Biochemist: The target is the adaptor protein ClpS core domain-containing protein from Mesangiospermae.

Target sequence: MHSSPPRNLQYQDRRKSQKRKSKKMAPPYRVILHNDNFNKREYVVQVLMKVIPGMTVDNAVNIMQEAHINGLAVVIVCAQADAEQHCMQLRGNGLLSSVEPDGGGC

Starting binder: SKEELEREQEALIKDFRDFLRELQRKNGKPTGSKAEVEDFLRRLAAKYPPDSAAGEFIRLLQEEAATRPPGDFEPFFRLMHFMDEEYDEAQ

Predicted structure:
Amino acid sequence: MHSSPPRNLQYQDRRKSQKRKSKKMAPPYRVILHNDNFNKREYVVQVLMKVIPGMTVDNAVNIMQEAHINGLAVVIVCAQADAEQHCMQLRGNGLLSSVEPDGGGC
Amino acid sequence: SKEELEREQEALIKDFRDFLRELQRKNGKPTGSKAEVEDFLRRLAAKYPPDSAAGEFIRLLQEEAATRPPGDFEPFFRLMHFMDEEYDEAQ
């Protein structure tokens, strides 16, 4: 009985998390910006603000700084199709970007 | 062209750095008011072609500056600080 107390009721825990800030349905994907030594930092901020909906100066600066310091940064979390589109737009402007599922499997 | 884009980027970075230096001299610190940032961005908008990458970036910055409250301008100075560091590193 108590041999499996995964209090995380995986059903409800997962469903609740998905409905919260997610795009209401699809599993979330994260758009990653990778550091590069080619682009000016102002250009990285410029592209982020141009391409990513709702991107503010502070978010763009934070993302650029995190990529610079840590080698990579999460730009936005959204549905896979949107994430892939954003990634293509970032790459089309010369930035290094990738997409991956937002959420670790166990 | 790529050469023109790079030259424009370098000029823009220098302009931000020069503004930061101006604030340091005038205010004793590398920060300023909303009015000072908006005035600077207006001067920049007059310098760069509106259809250039820099012109578009300046317009995006102007739009955000107009909506931000006066006490919430730290992000603009963080941006300028990074450009200042990048300029020094490139020298």

Structural biologist: The structures and binding effects, however plausible, are all computed rather than measured.

Biochemist: What happens with Q9R in the binder's helix 1 and E86F in helix 4?

Structural biologist: The calculation strongly disfavors the pair. Q9 rests against target K40 and Y43, while E86 lies against K40 and R41 and hydrogen-bonds to R41's backbone. In the mutant the binder sits differently, F86 has no stable partner, and R9 approaches target R41. Repulsion and the lost bond may both contribute.

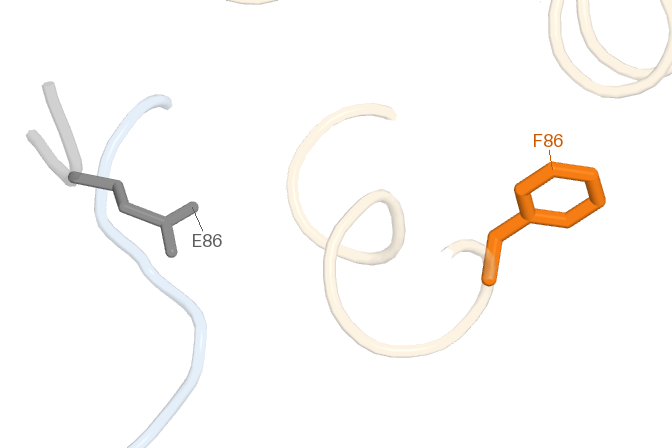
E86F, with no target residue near enough to draw; close-ups show old side chains in gray, new ones in orange and target residues in blue. Throughout, dashed lines are the polar contacts of just the one model drawn; a bond that most other predictions lack is treated as absent in the text.

Biochemist: And E6L, in helix 1?

Structural biologist: It is predicted to be very damaging. The binder docks differently, yet neither side chain has a lasting target contact, so the contacts offer no explanation.

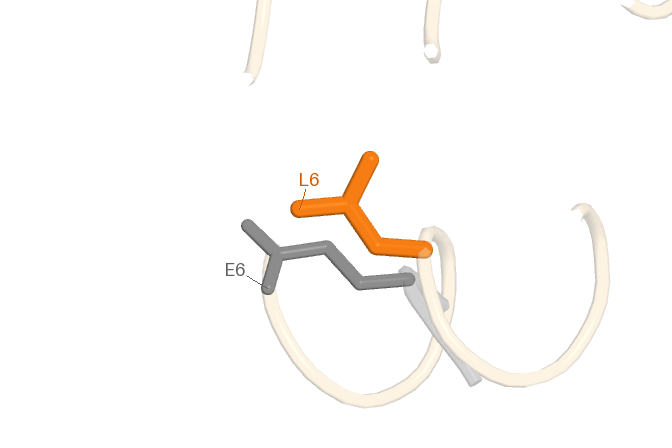
E6L, with no target residue nearby.

Biochemist: What about L12Y in helix 1 with R68K in a loop?

Structural biologist: That mutant comes out far behind in the prediction. L12 only grazes target E42, whereas Y12 hydrogen-bonds to target Q46. However, K68 gives up R68's light touch on target T56 and D58, and binder E89 loses its salt bridge to target R41. The new bond apparently cannot compensate.

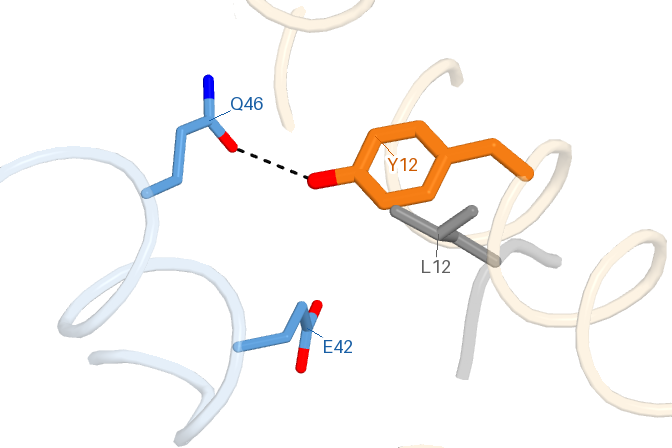
L12Y beside target E42 and Q46.

Biochemist: Suppose R68F comes with P75A, in helix 4?

Structural biologist: Affinity is expected to fall sharply. F68 finds no steady partner, though A75 touches target V57 as well as the proline's neighbor, D58. Binder F82 gains a backbone hydrogen bond to target R41, while binder R78 loses its bond to Q65. Neither mutation can be singled out.

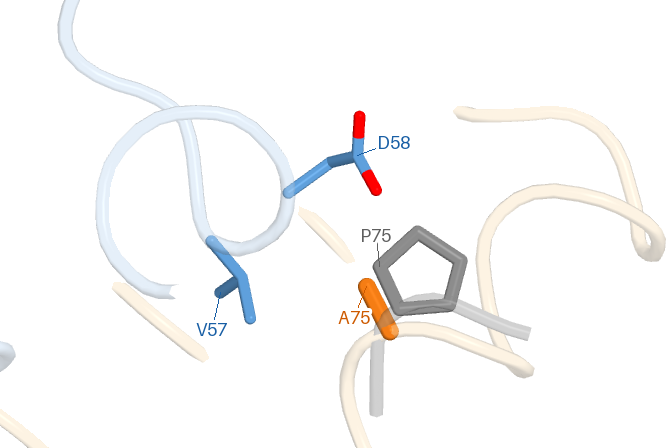
P75A beside target V57 and D58.

Biochemist: How do F82Q and E86V, both in helix 4, fare?

Structural biologist: By the model, this mutant is much less likely to bind. F82's ring covers target V61, M64 and Q65, a partly greasy patch probably ill suited to glutamine, and valine cannot make E86's hydrogen bond. Both positions disengage, and the binding arrangement changes.

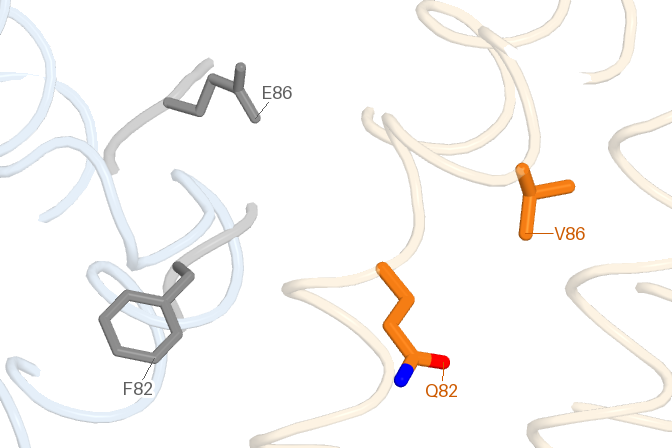
F82Q and E86V, with no target residue nearby.

Biochemist: What does A53P do in helix 3?

Structural biologist: It is favored by the calculation and gives the best design so far. Alanine and proline both just brush target Q46, so contacts don't account for the gain. Proline may stiffen the backbone locally.

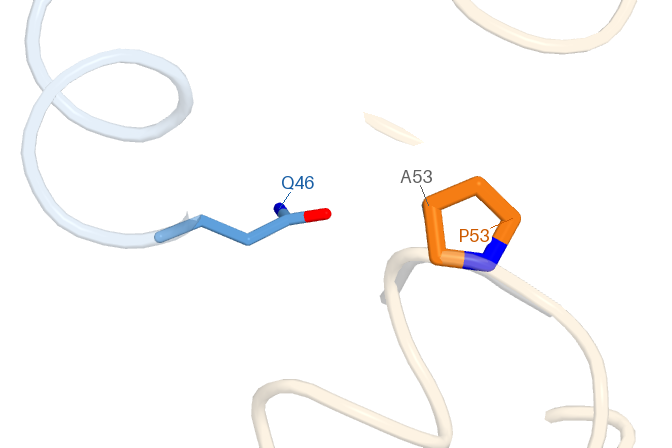
A53P beside target Q46.

Biochemist: On that background, what about E56Y in helix 3 and R78I in helix 4?

Structural biologist: The calculation heavily disfavors them, and yields no reliable complex. In the best design so far, E56 lies against target K50 and R78 hydrogen-bonds to target N62. Tyrosine removes a charge complementary to lysine, and isoleucine cannot form that bond, so either could matter.

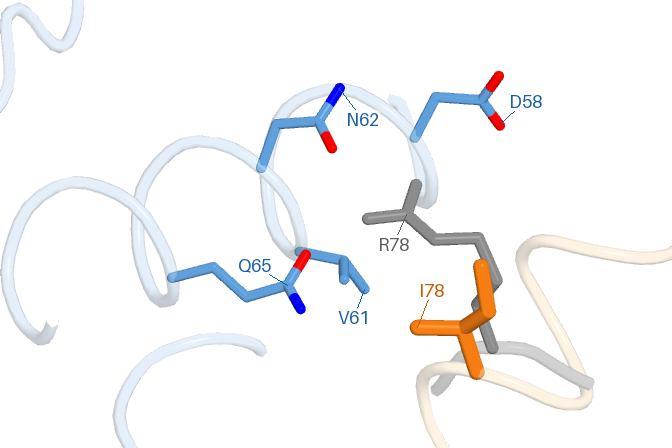
R78I with target D58, V61, N62 and Q65.

Biochemist: And I13K in helix 1 with E85R in helix 4?

Structural biologist: They are predicted to be severely damaging, leaving the binder's placement uncertain. I13 nestles against target K40 and E42, and E85 forms a salt bridge with target R41. Both replacements would bring positive charge toward the basic K40 and R41, a plausible source of repulsion.

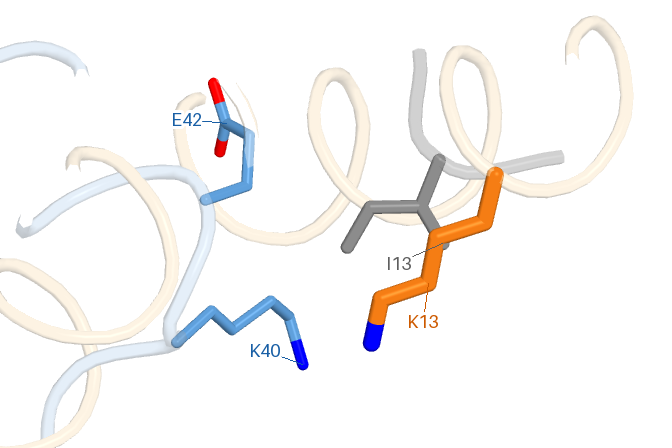
I13K overlaid on the earlier complex, with target K40 and E42.

Biochemist: What comes of F57M in helix 3 plus E86L?

Structural biologist: The pair falls far behind in the prediction. F57 presses on target V45 and Q46, and E86 here hydrogen-bonds to the backbone of target R41 and E42. The binder repositions, and neither replacement holds a contact. Flexible methionine may substitute poorly for the ring, and leucine lacks a hydrogen-bond acceptor.

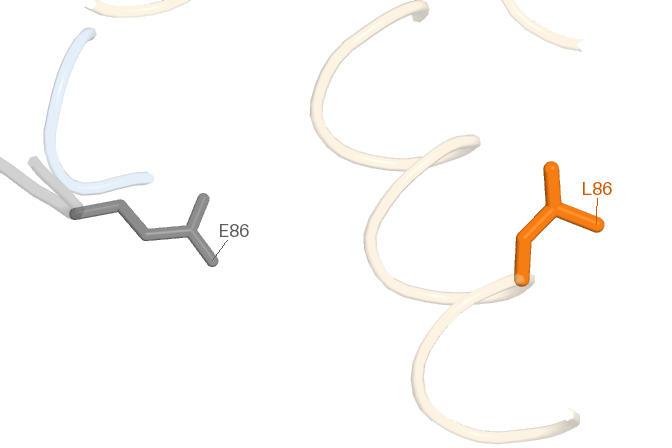
E86L, with no target residue nearby.

Biochemist: How about E64R in helix 3 with F76A in helix 4?

Structural biologist: These are expected to reduce affinity greatly, and no dependable docking emerges. E64 touches target T56 and V57 and hydrogen-bonds to V57's backbone, although it sits near the similarly charged D58. F76 also leans on V57. Arginine might suit D58, but the pair probably sacrifices both that bond and the hydrophobic cover.

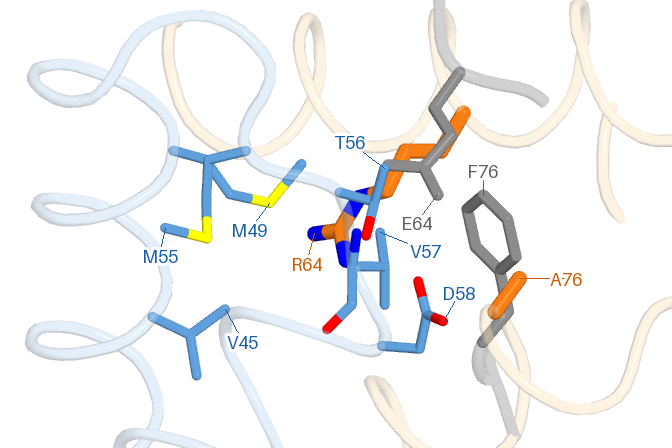
E64R and F76A overlaid on the earlier complex, with target V45, M49, M55, T56, V57 and D58.

Biochemist: What if Q9M is combined with E86K?

Structural biologist: Binding becomes far less likely, by the model, and the binder cannot be placed with confidence. Methionine replaces the glutamine beside target K40 and Y43. Lysine cannot accept E86's backbone hydrogen bonds and would face the positive K40 and R41, making it the likelier culprit, though it isn't tested alone.

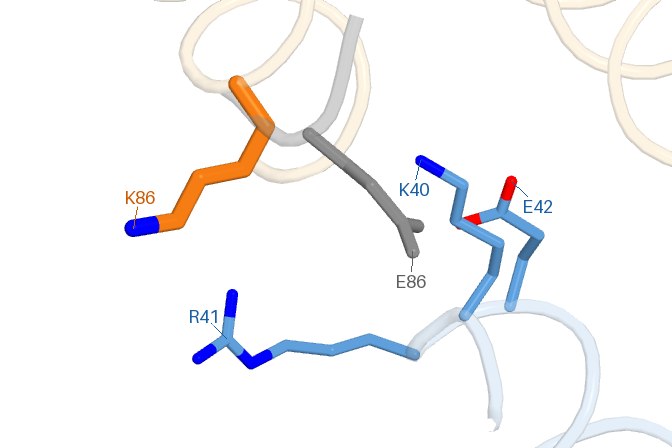
E86K with target K40, R41 and E42.

Biochemist: And R42A, in the binder's helix 2?

Structural biologist: It is predicted to be tolerated, with essentially no change. Neither residue engages the target consistently. The mutation isn't kept.

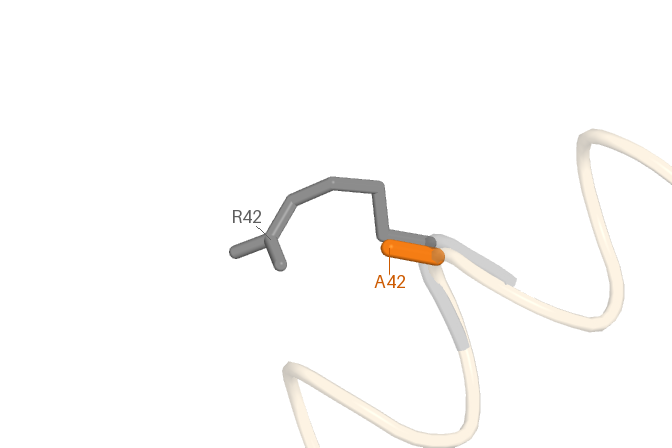
R42A, with no target residue nearby.

Biochemist: What about E10R in helix 1 with R68L?

Structural biologist: They come out about level in the prediction and aren't carried forward. Position 10 skims target K40 either way. Leucine loses the salt bridge that R68 makes with target D58 in this background, but binder R78 forms one instead, which may compensate.

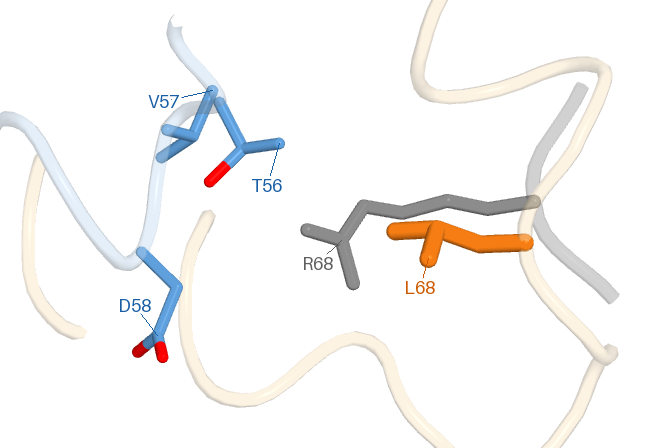
R68L with target T56, V57 and D58.

Biochemist: How do L20A in helix 1 and A90M in helix 4 do?

Structural biologist: Together they are predicted to be advantageous, and both enter the best design so far. Position 20 has no stable target contact before or after. M90 reaches target K40, which alanine doesn't, and binder E10 now lies against that lysine and forms a salt bridge with it. Methionine plausibly suits lysine's hydrocarbon stem, but L20A may contribute too.

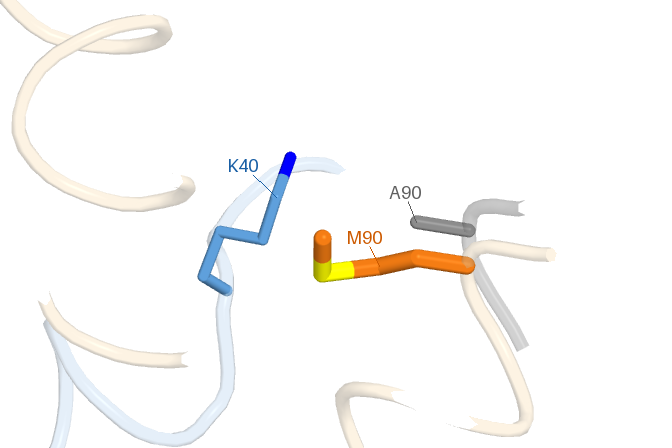
A90M beside target K40.

Biochemist: From there, what about Q9M with E89M in helix 4?

Structural biologist: The calculation disfavors this mutant. M9 retains glutamine's contact with target Y43, but M89 merely grazes target R41, where E89 makes a salt bridge. Binder E10 and L12 also stop resting on target K40 and E42, respectively. The missing charge pair is a reasonable suspect.

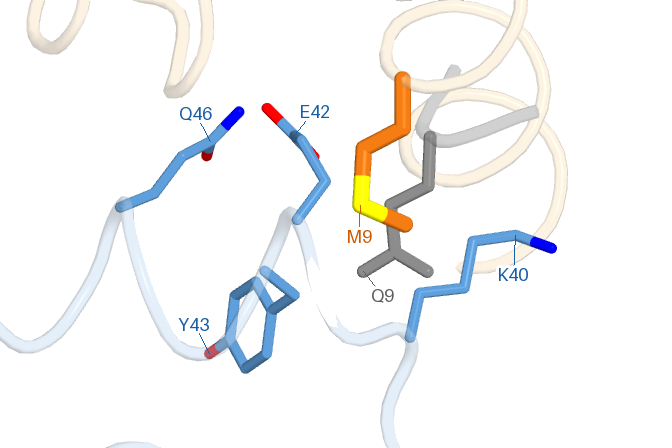
Q9M with target K40, E42, Y43 and Q46.

Biochemist: And E64Q with P75G?

Structural biologist: The pair is expected to enhance affinity, and both are kept. Q64 preserves the contact with target T56 and the hydrogen bond to V57's backbone, and adds a bond to M55's backbone. Unlike glutamate, its amide can donate as well as accept. G75 trades proline's packing on target V57 and D58 for a backbone hydrogen bond to D58, possible because glycine has the NH that proline lacks. Binder F57 gains contact with target E42, and binder L61 with V57, although binder D72 now approaches the like-charged D58. The credit cannot be divided between the mutations.

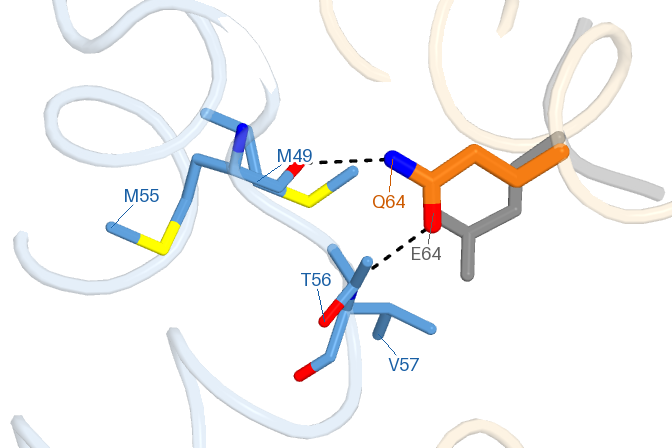
E64Q with target M49, M55, T56 and V57.

Biochemist: Which design is best overall?

Structural biologist: The one carrying L20A, A53P, E64Q, P75G and A90M. It comes out far ahead of the start in the prediction, with a confidently modelled interface.

Final binder: SKEELEREQEALIKDFRDFARELQRKNGKPTGSKAEVEDFLRRLAAKYPPDSPAGEFIRLLQEQAATRPPGDFEGFFRLMHFMDEEYDEMQ

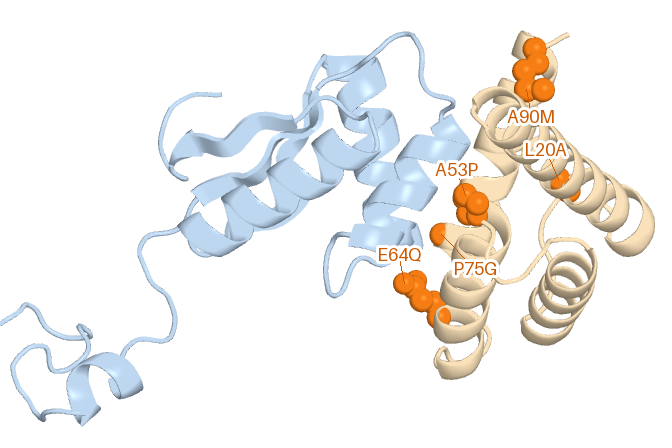
The final complex, with the target pale blue, the binder pale orange and side chains differing from the start as orange spheres.

Biochemist: So what does this target want from a binder?

Structural biologist: The predictions favor a hydrophobic center, with binder F57, L60, L61, F76, L79 and F82 covering target V45, M49, V57, V61 and M64. Around target K40 and R41, they favor acidic side chains at binder 10, 85, 86 and 89, supported by nonpolar I13, M83 and M90. Near target M55 through N62, they favor hydrogen bonding from an amide at binder 64, a backbone NH at 75 and arginine at 78. Proline is preferred at binder 53.

They argue against adding positive charge at binder 9, 13, 85 or 86, replacing the interface phenylalanines, or giving up E86, whose every replacement belongs to a mutant predicted to be far weaker. Most of this evidence comes from paired mutations, so individual effects remain inferences. Even a position without steady contacts can matter, as E6L shows.